The surface covered by this nanobody lay on a PaaI family thioesterase from Alphaproteobacteria. Much of it was a long, proline-rich loop near the N-terminus, where acidic and hydrophobic side chains mingled, with strands and short stretches of helix alongside. All the structures and binding outcomes that follow were predicted by computation, and none was measured.

Target sequence: MSADEVPAPPEGFVPSTRGPFTTHNGPLFHRRTEQSQEHAFFVLPRHCNSVGIVHGGMLATFMDGVLAGGVARATGAVPITVHLSLDYLSMARAGEWVHGEAKVTRQTKDLVFVEGRIWSGDRDVMRGSAVFKPMKRKAE

Starting nanobody: EVQLVESGGGLVQPGRSLTLSCAASGFTFGTGSMGWYRQAPGKQRELVAAILYDLTIYADSVKGRFTISRDNAKNSIYLQMNSLRPEDTALYYCAAVEDITKPPYWGQGTQVTVSS

Folding the sequences together gives this model.
């Protein structure tokens, strides 16, 4: 995209470094909170269908990252997606900041259960739930 | 340990230029991102410019005037600041984001003052 017309993110957010897929489809941003982290992206035309509505696949990509971020924050491990369930609640359009956050609901020895929500302004855009497997070995 | 060392700040007249430099150690640019933030007295720290992989991001207030660049061999980033205005006066910080599981790393900052 020429120039990548992404405005500065809201206060406290920094770019998220997740990998080439995320960079290509982003940029994504995050900020740490006391108990979790909040994620955001600015909707560009390339995220959208021809009428300026965010593609459902982009929202799914964003939610997967939001949920994984919550798991990584809670466990310190690299999470692997096992299951992802999504409800598309409303649309978001080019020119909006879309936010997301996750809450771990259950952590067992082998699995982490997590829920998340995505919103724009005061409007709920998506809710989701997932199961992740944390990788036992970390770079250290 | 990740260390970020900023340099190049100073006092300049409006309309002039400055180049800031940030050298990183303990951080490999190809696996993360780096950027410039600024904080004016009494204000919150704000993003000025960032680079991750082959993408650049600029705050609207500096677009067209500031340019971020990198030198992977020196593990450094630069901020070319042209057409400086008094409202650009701030403490400029270099920051690095290694990955989402860690807090950002911050330098100590370099002061830029734009005044007659």

Residues are numbered sequentially along each chain, not by an antibody scheme. At the start, the binder's framework touched the long loop, CDR2 lay against target Thr23, Pro27 and Phe29, and CDR3 reached from target Val14 to Ala72. Each variant was made from the best design so far, called the reference, and compared with it.

## Variant 1

Ile57Leu, in CDR2, left predicted affinity essentially unchanged. Isoleucine rested on target Pro27 and Phe29, and leucine kept both while adding Ala3 and Pro15. This hydrophobic patch apparently accepted either shape, and the extra contacts brought no advantage. The reference kept Ile57.

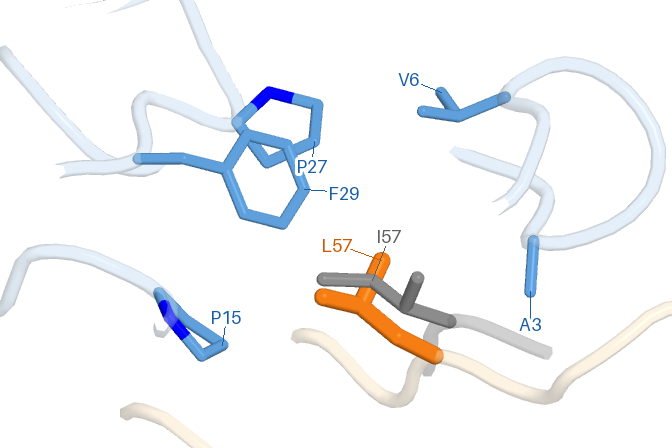
Ile57Leu, with the old side chain in gray, the new one in orange, and target Ala3, Val6, Pro15, Pro27 and Phe29 in blue. Dashes in these pictures mark polar contacts in a single prediction; the discussion ignores those that don't recur across predictions.

## Variant 2

Leu52His + Ile100His was predicted to impair binding severely. Binder Leu52, in CDR2, had leaned on target Thr23, while Ile100, in CDR3, had sat among target Arg18, His30, Gln37 and His39. The variant could not be placed reliably. Polar rings may have been poor substitutes for aliphatic side chains, but neither change could be blamed alone.

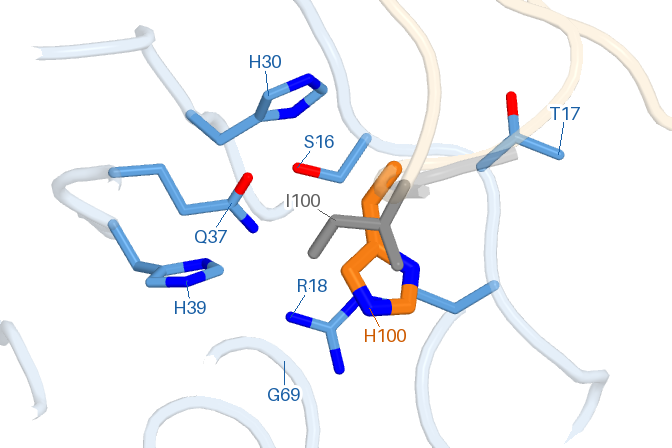
Ile100His near target Arg18, His30, Gln37 and His39.

## Variant 3

With Ser33Tyr + Thr56Tyr + Ala59Tyr + Glu98Asn, predicted affinity decreased sharply. The three small residues, in CDR1 and CDR2, had only grazed the long loop, and Glu98 in CDR3 had made a backbone hydrogen bond to target Thr17. No dependable complex emerged, perhaps because there was too little room for the tyrosines.

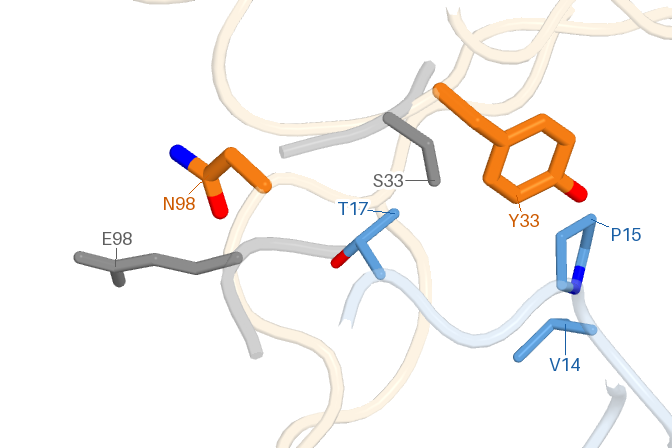
Ser33Tyr and Glu98Asn with target Val14, Pro15 and Thr17.

## Variant 4

Val97Tyr, in CDR3, was expected to hurt binding. The valine had met target Val14, one compact hydrophobic group against another. With tyrosine the binder's placement became uncertain, suggesting that a large ring fitted poorly against the loop.

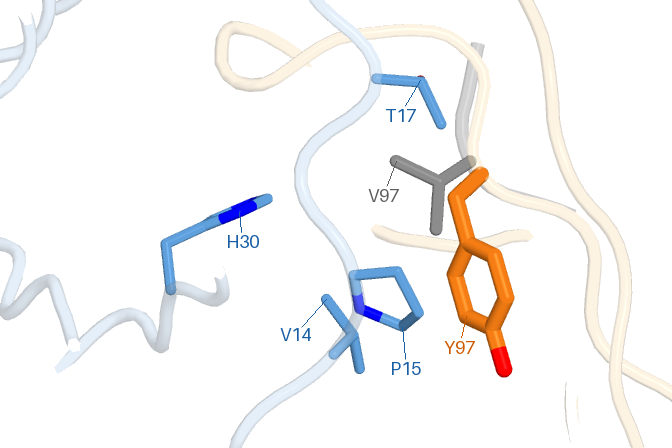
Val97Tyr beside target Val14, Pro15, Thr17 and His30.

## Variant 5

Leu52Val + Ile100Phe made no appreciable difference to predicted affinity and was not kept. Binder residue 52 exchanged target Thr23 for Pro15. Phe100 retained target Arg18 and His30 but traded the strand residues Gln37 and His39 for Gly69 and Ala72 on a helix. Staying hydrophobic seemed tolerable at both sites, although opposing effects could have cancelled.

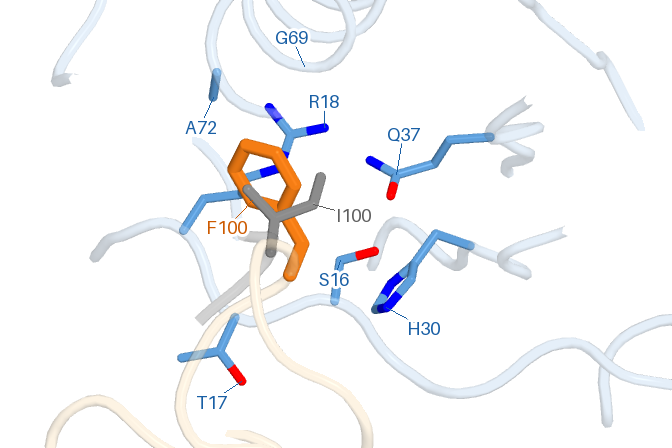
Ile100Phe among target Arg18, His30, Gln37, Gly69 and Ala72.

## Variant 6

Predicted affinity was much lower for Tyr53Phe + Val97Leu. Binder Tyr53, in CDR2, had covered target Gly19 and Thr23, and Val97 had touched target Val14. Conservative as both changes looked, they yielded no trustworthy structure. Crowding at position 97 would agree with the Val97Tyr result, but the lost hydroxyl at 53 could also have mattered.

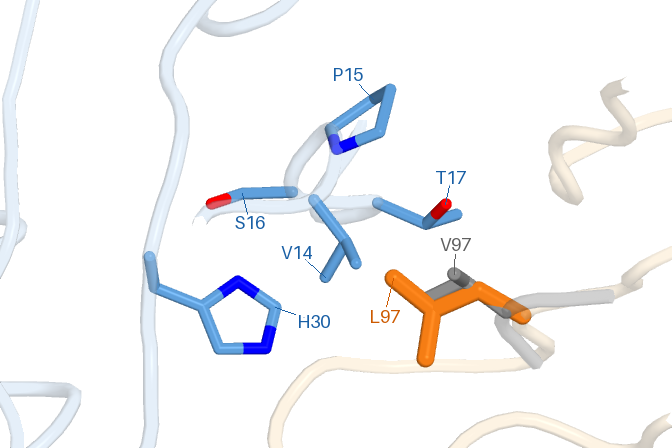
Val97Leu with target Val14, Pro15, Ser16, Thr17 and His30.

## Variant 7

Leu52Ala was predicted to impair binding. It cut back the side chain that had reached target Thr23, and the binding arrangement became unclear. Since valine had been tolerated alongside Ile100Phe, a lone methyl group probably offered too little hydrophobic surface.

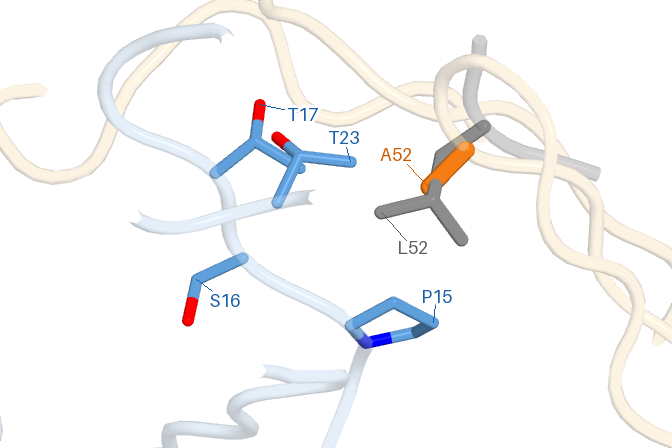
Leu52Ala near target Pro15, Ser16, Thr17 and Thr23.

## Variant 8

Ser33Leu + Ile100Ser was expected to hurt badly. One change added bulk where the binder brushed target Pro15 and Thr17, and the other removed it beside target Arg18 and His30. Crowding and lost packing were both plausible, but the modelled complex was too uncertain to tell. The starting design remained the reference.

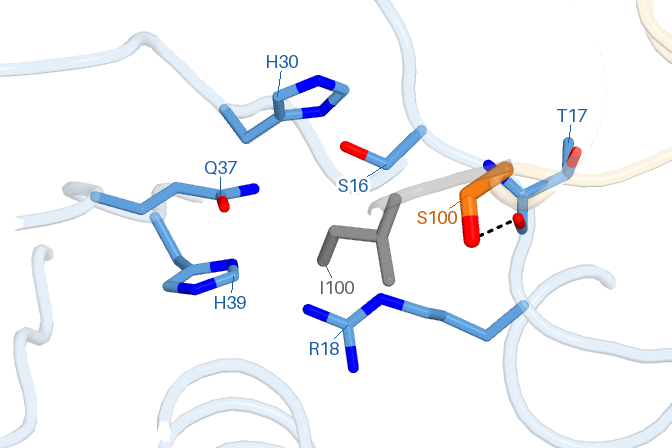
Ile100Ser with target Arg18, His30, Gln37 and His39.

## Variant 9

Leu55Arg + Thr101Val was predicted to improve binding. In CDR2, Leu55 had scarcely reached target Thr23, whereas the longer arginine lay against Pro27, albeit near the like charge of target Arg46. In CDR3, Val101 kept threonine's contact with target Ala72 and added a backbone hydrogen bond to Arg32.

Elsewhere, binder Leu52, Tyr53 and Ile100 lost contact with target Thr23, Gly19 and His39, respectively. The gains apparently outweighed these losses, though neither change was tested alone. Both entered the reference.

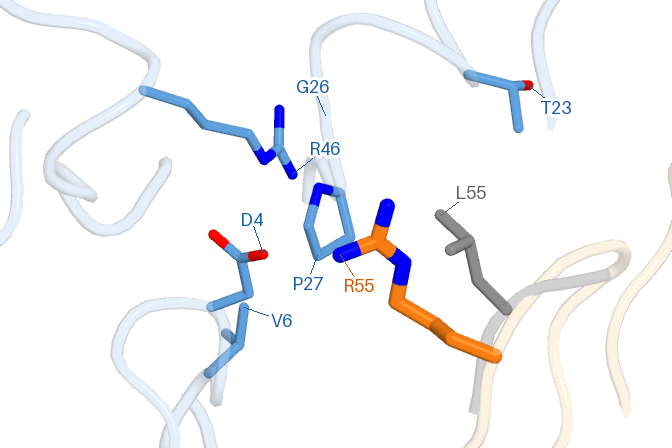
Leu55Arg among target Asp4, Thr23, Pro27 and Arg46.

## Variant 10

Thr31Leu + Ser33Asn + Leu52Lys + Val97Gln greatly decreased predicted affinity. The two CDR1 residues had touched lightly around target Thr17, while binder Leu52 now rested on target Pro15 and Val97 still met Val14. No convincing placement was found. Putting charged and polar groups against those nonpolar partners was one likely cost.

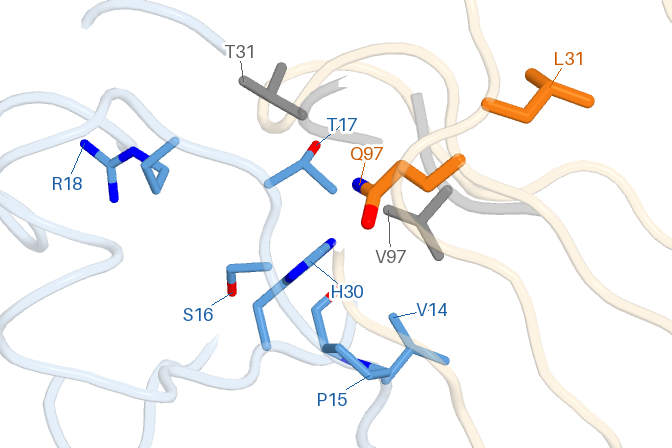
Val97Gln and Thr31Leu, overlaid on the earlier design's pose, with target Val14 through Arg18 and His30.

## Variant 11

For Leu52Asn, predicted affinity was lower. Asparagine, close to leucine in size but polar, was presumably a poorer partner for the ring of target Pro15. Its own contacts could not be established, but together with Leu52Ala it pointed to a need for hydrophobic bulk here.

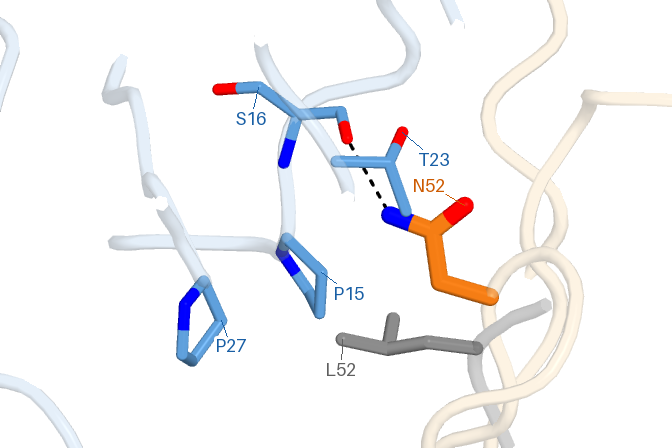
Leu52Asn beside target Pro15, Ser16, Thr23 and Pro27.

## Variant 12

Thr31Val, in CDR1, was expected to hurt binding. Threonine had skimmed target Thr17 and Arg18, and valine made no consistent contact. Binder Leu47 lost target Ala8, yet binder Ser33 and Arg55 gained hydrogen bonds to Thr17 and the His24 backbone, and Tyr53 reached target Pro20. These contacts did not explain the decline, and the change was dropped.

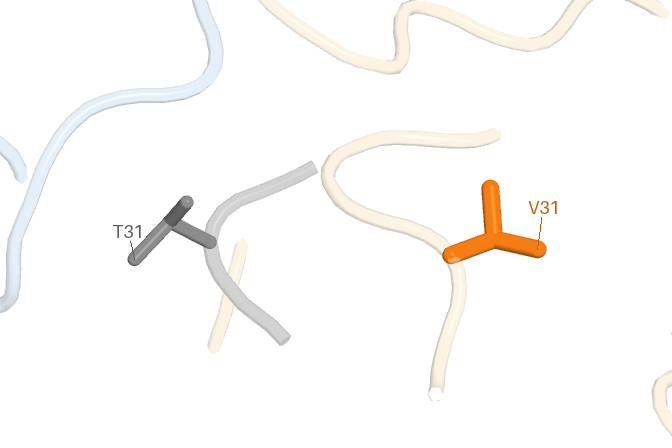
Thr31Val, with the old binder overlaid on the new pose and no target residue near enough to draw.

## Variant 13

Predicted affinity increased with Tyr53Leu. By now the tyrosine had no stable partner, and leucine only just reached target Thr23. The clearer difference was at binder Arg55, which gained a salt bridge to target Asp4 and a hydrogen bond to its backbone, while Ile57 lost target Pro27. The smaller side chain may have helped indirectly, by letting CDR2 resettle. Leu53 was carried forward.

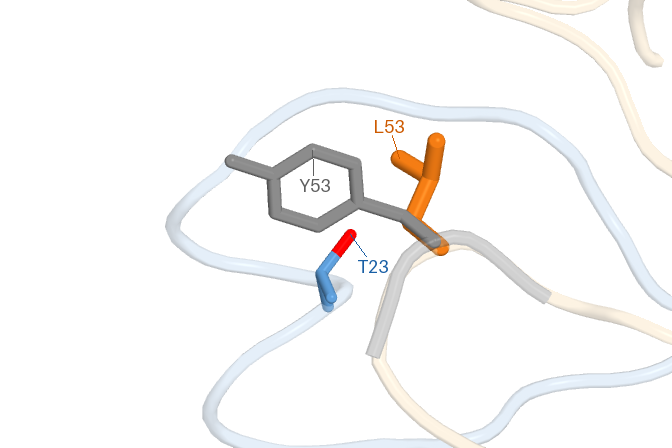
Tyr53Leu next to target Thr23.

## Variant 14

Thr28Asp + Thr31Ile + Ile100Phe + Lys102Ser was expected to help binding. In CDR1, position 28 still had no regular contact and position 31 still grazed target Thr17. In CDR3, Ile100 had touched target Ser16, Arg18 and His30, whereas the broader phenylalanine spanned Arg18, Ala68, Gly69 and Ala72, where small helix residues plausibly left room for a ring. Lys102 had hovered by the similarly charged target Arg32, and Ser102 instead made a backbone hydrogen bond to His30.

Binder Ser33 and Val97 also gained contacts along the long loop, although Val101 lost target Ala72. All four changes joined the reference, with no single one earning the credit, especially as Ile100Phe had brought no gain when paired with Leu52Val.

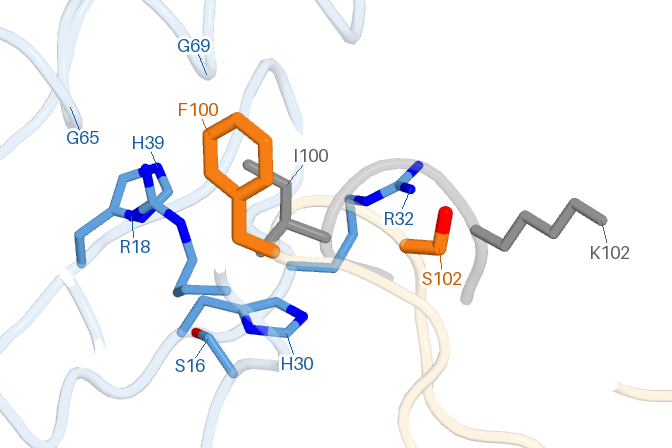
Ile100Phe and Lys102Ser with target Ser16, Arg18, His30, Arg32 and Gly69.

## Variant 15

Tyr58Ala + Ser102Asp was predicted to impair binding greatly. Tyr58, in CDR2, had made only glancing contact with target Ala8, and Ser102 had supplied the backbone hydrogen bond to target His30. An aspartate near target Arg32 might have looked attractive, but no reliable complex formed in the prediction. Either the carboxylate disturbed CDR3 or the missing ring unsettled CDR2, perhaps both; the contacts could not settle it.

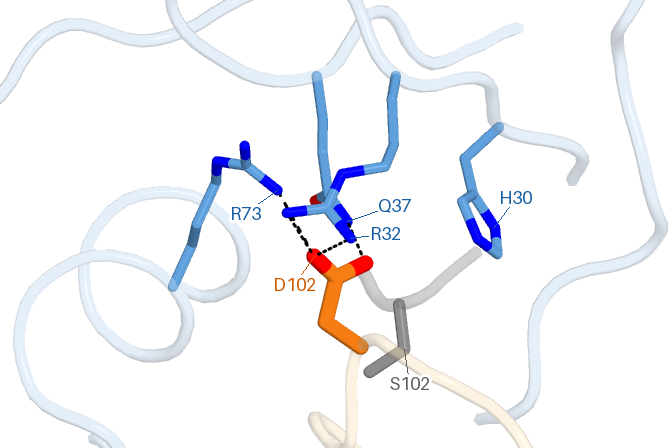
Ser102Asp near target His30, Arg32, Gln37 and Arg73.

## Variant 16

With Met34Ser, in CDR1, predicted affinity was higher, and the change was kept. Neither side chain consistently touched the target. Binder Val97 gained packing against target Pro15, while Tyr37 lost its packing against Val14. This residue usually points into a nanobody's core, so the loops may have shifted, but the contacts offered no clear explanation.

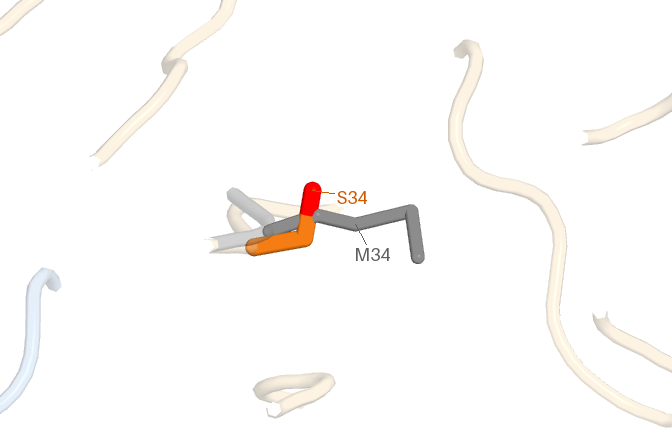
Met34Ser, with no target residue close enough to be shown.

## The resulting design

The best design was variant 16, carrying Thr28Asp + Thr31Ile + Met34Ser + Tyr53Leu + Leu55Arg + Ile100Phe + Thr101Val + Lys102Ser. Its predicted affinity was far higher than that of the starting nanobody, and its interface was modelled with confidence.

Final sequence: EVQLVESGGGLVQPGRSLTLSCAASGFDFGIGSSGWYRQAPGKQRELVAAILLDRTIYADSVKGRFTISRDNAKNSIYLQMNSLRPEDTALYYCAAVEDFVSPPYWGQGTQVTVSS

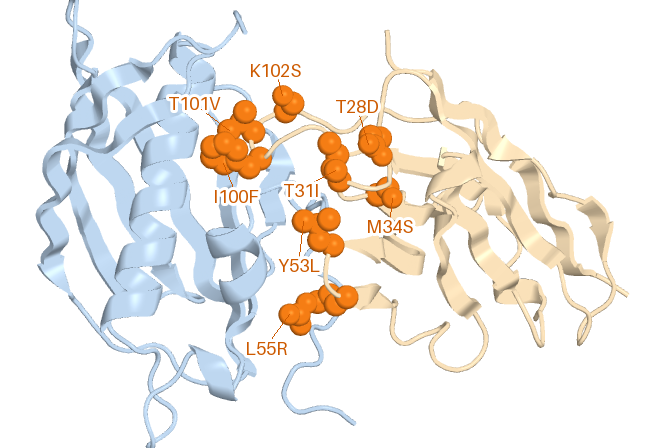
The whole final complex, with the target in pale blue, the binder in pale orange and side chains that differ from the start as orange spheres.

The predictions favored a binder that followed the target's long loop with moderately sized hydrophobic side chains: Val97 against target Val14 through Ser16, Leu52 against Pro15 and Pro27, and isoleucine or leucine at 57 against Phe29. Binder Ser33, Tyr37, Gln44 and Asp99 added hydrogen bonds along that loop, while the positive Arg55 and Lys63 paired with target Asp4 and Glu5. At binder position 53, leucine was preferred to tyrosine. Position 100 suited a substantial hydrophobic group, with valine and serine following it and making backbone hydrogen bonds to target Arg32 and His30.

The predictions disfavored a tiny or polar residue at binder position 52, tyrosine at 97 and valine at 31. With less certainty, because these changes came only in combinations, they also argued against enlarging Ser33, putting leucine or glutamine at 97, making position 100 polar, or pairing aspartate at 102 with the loss of Tyr58.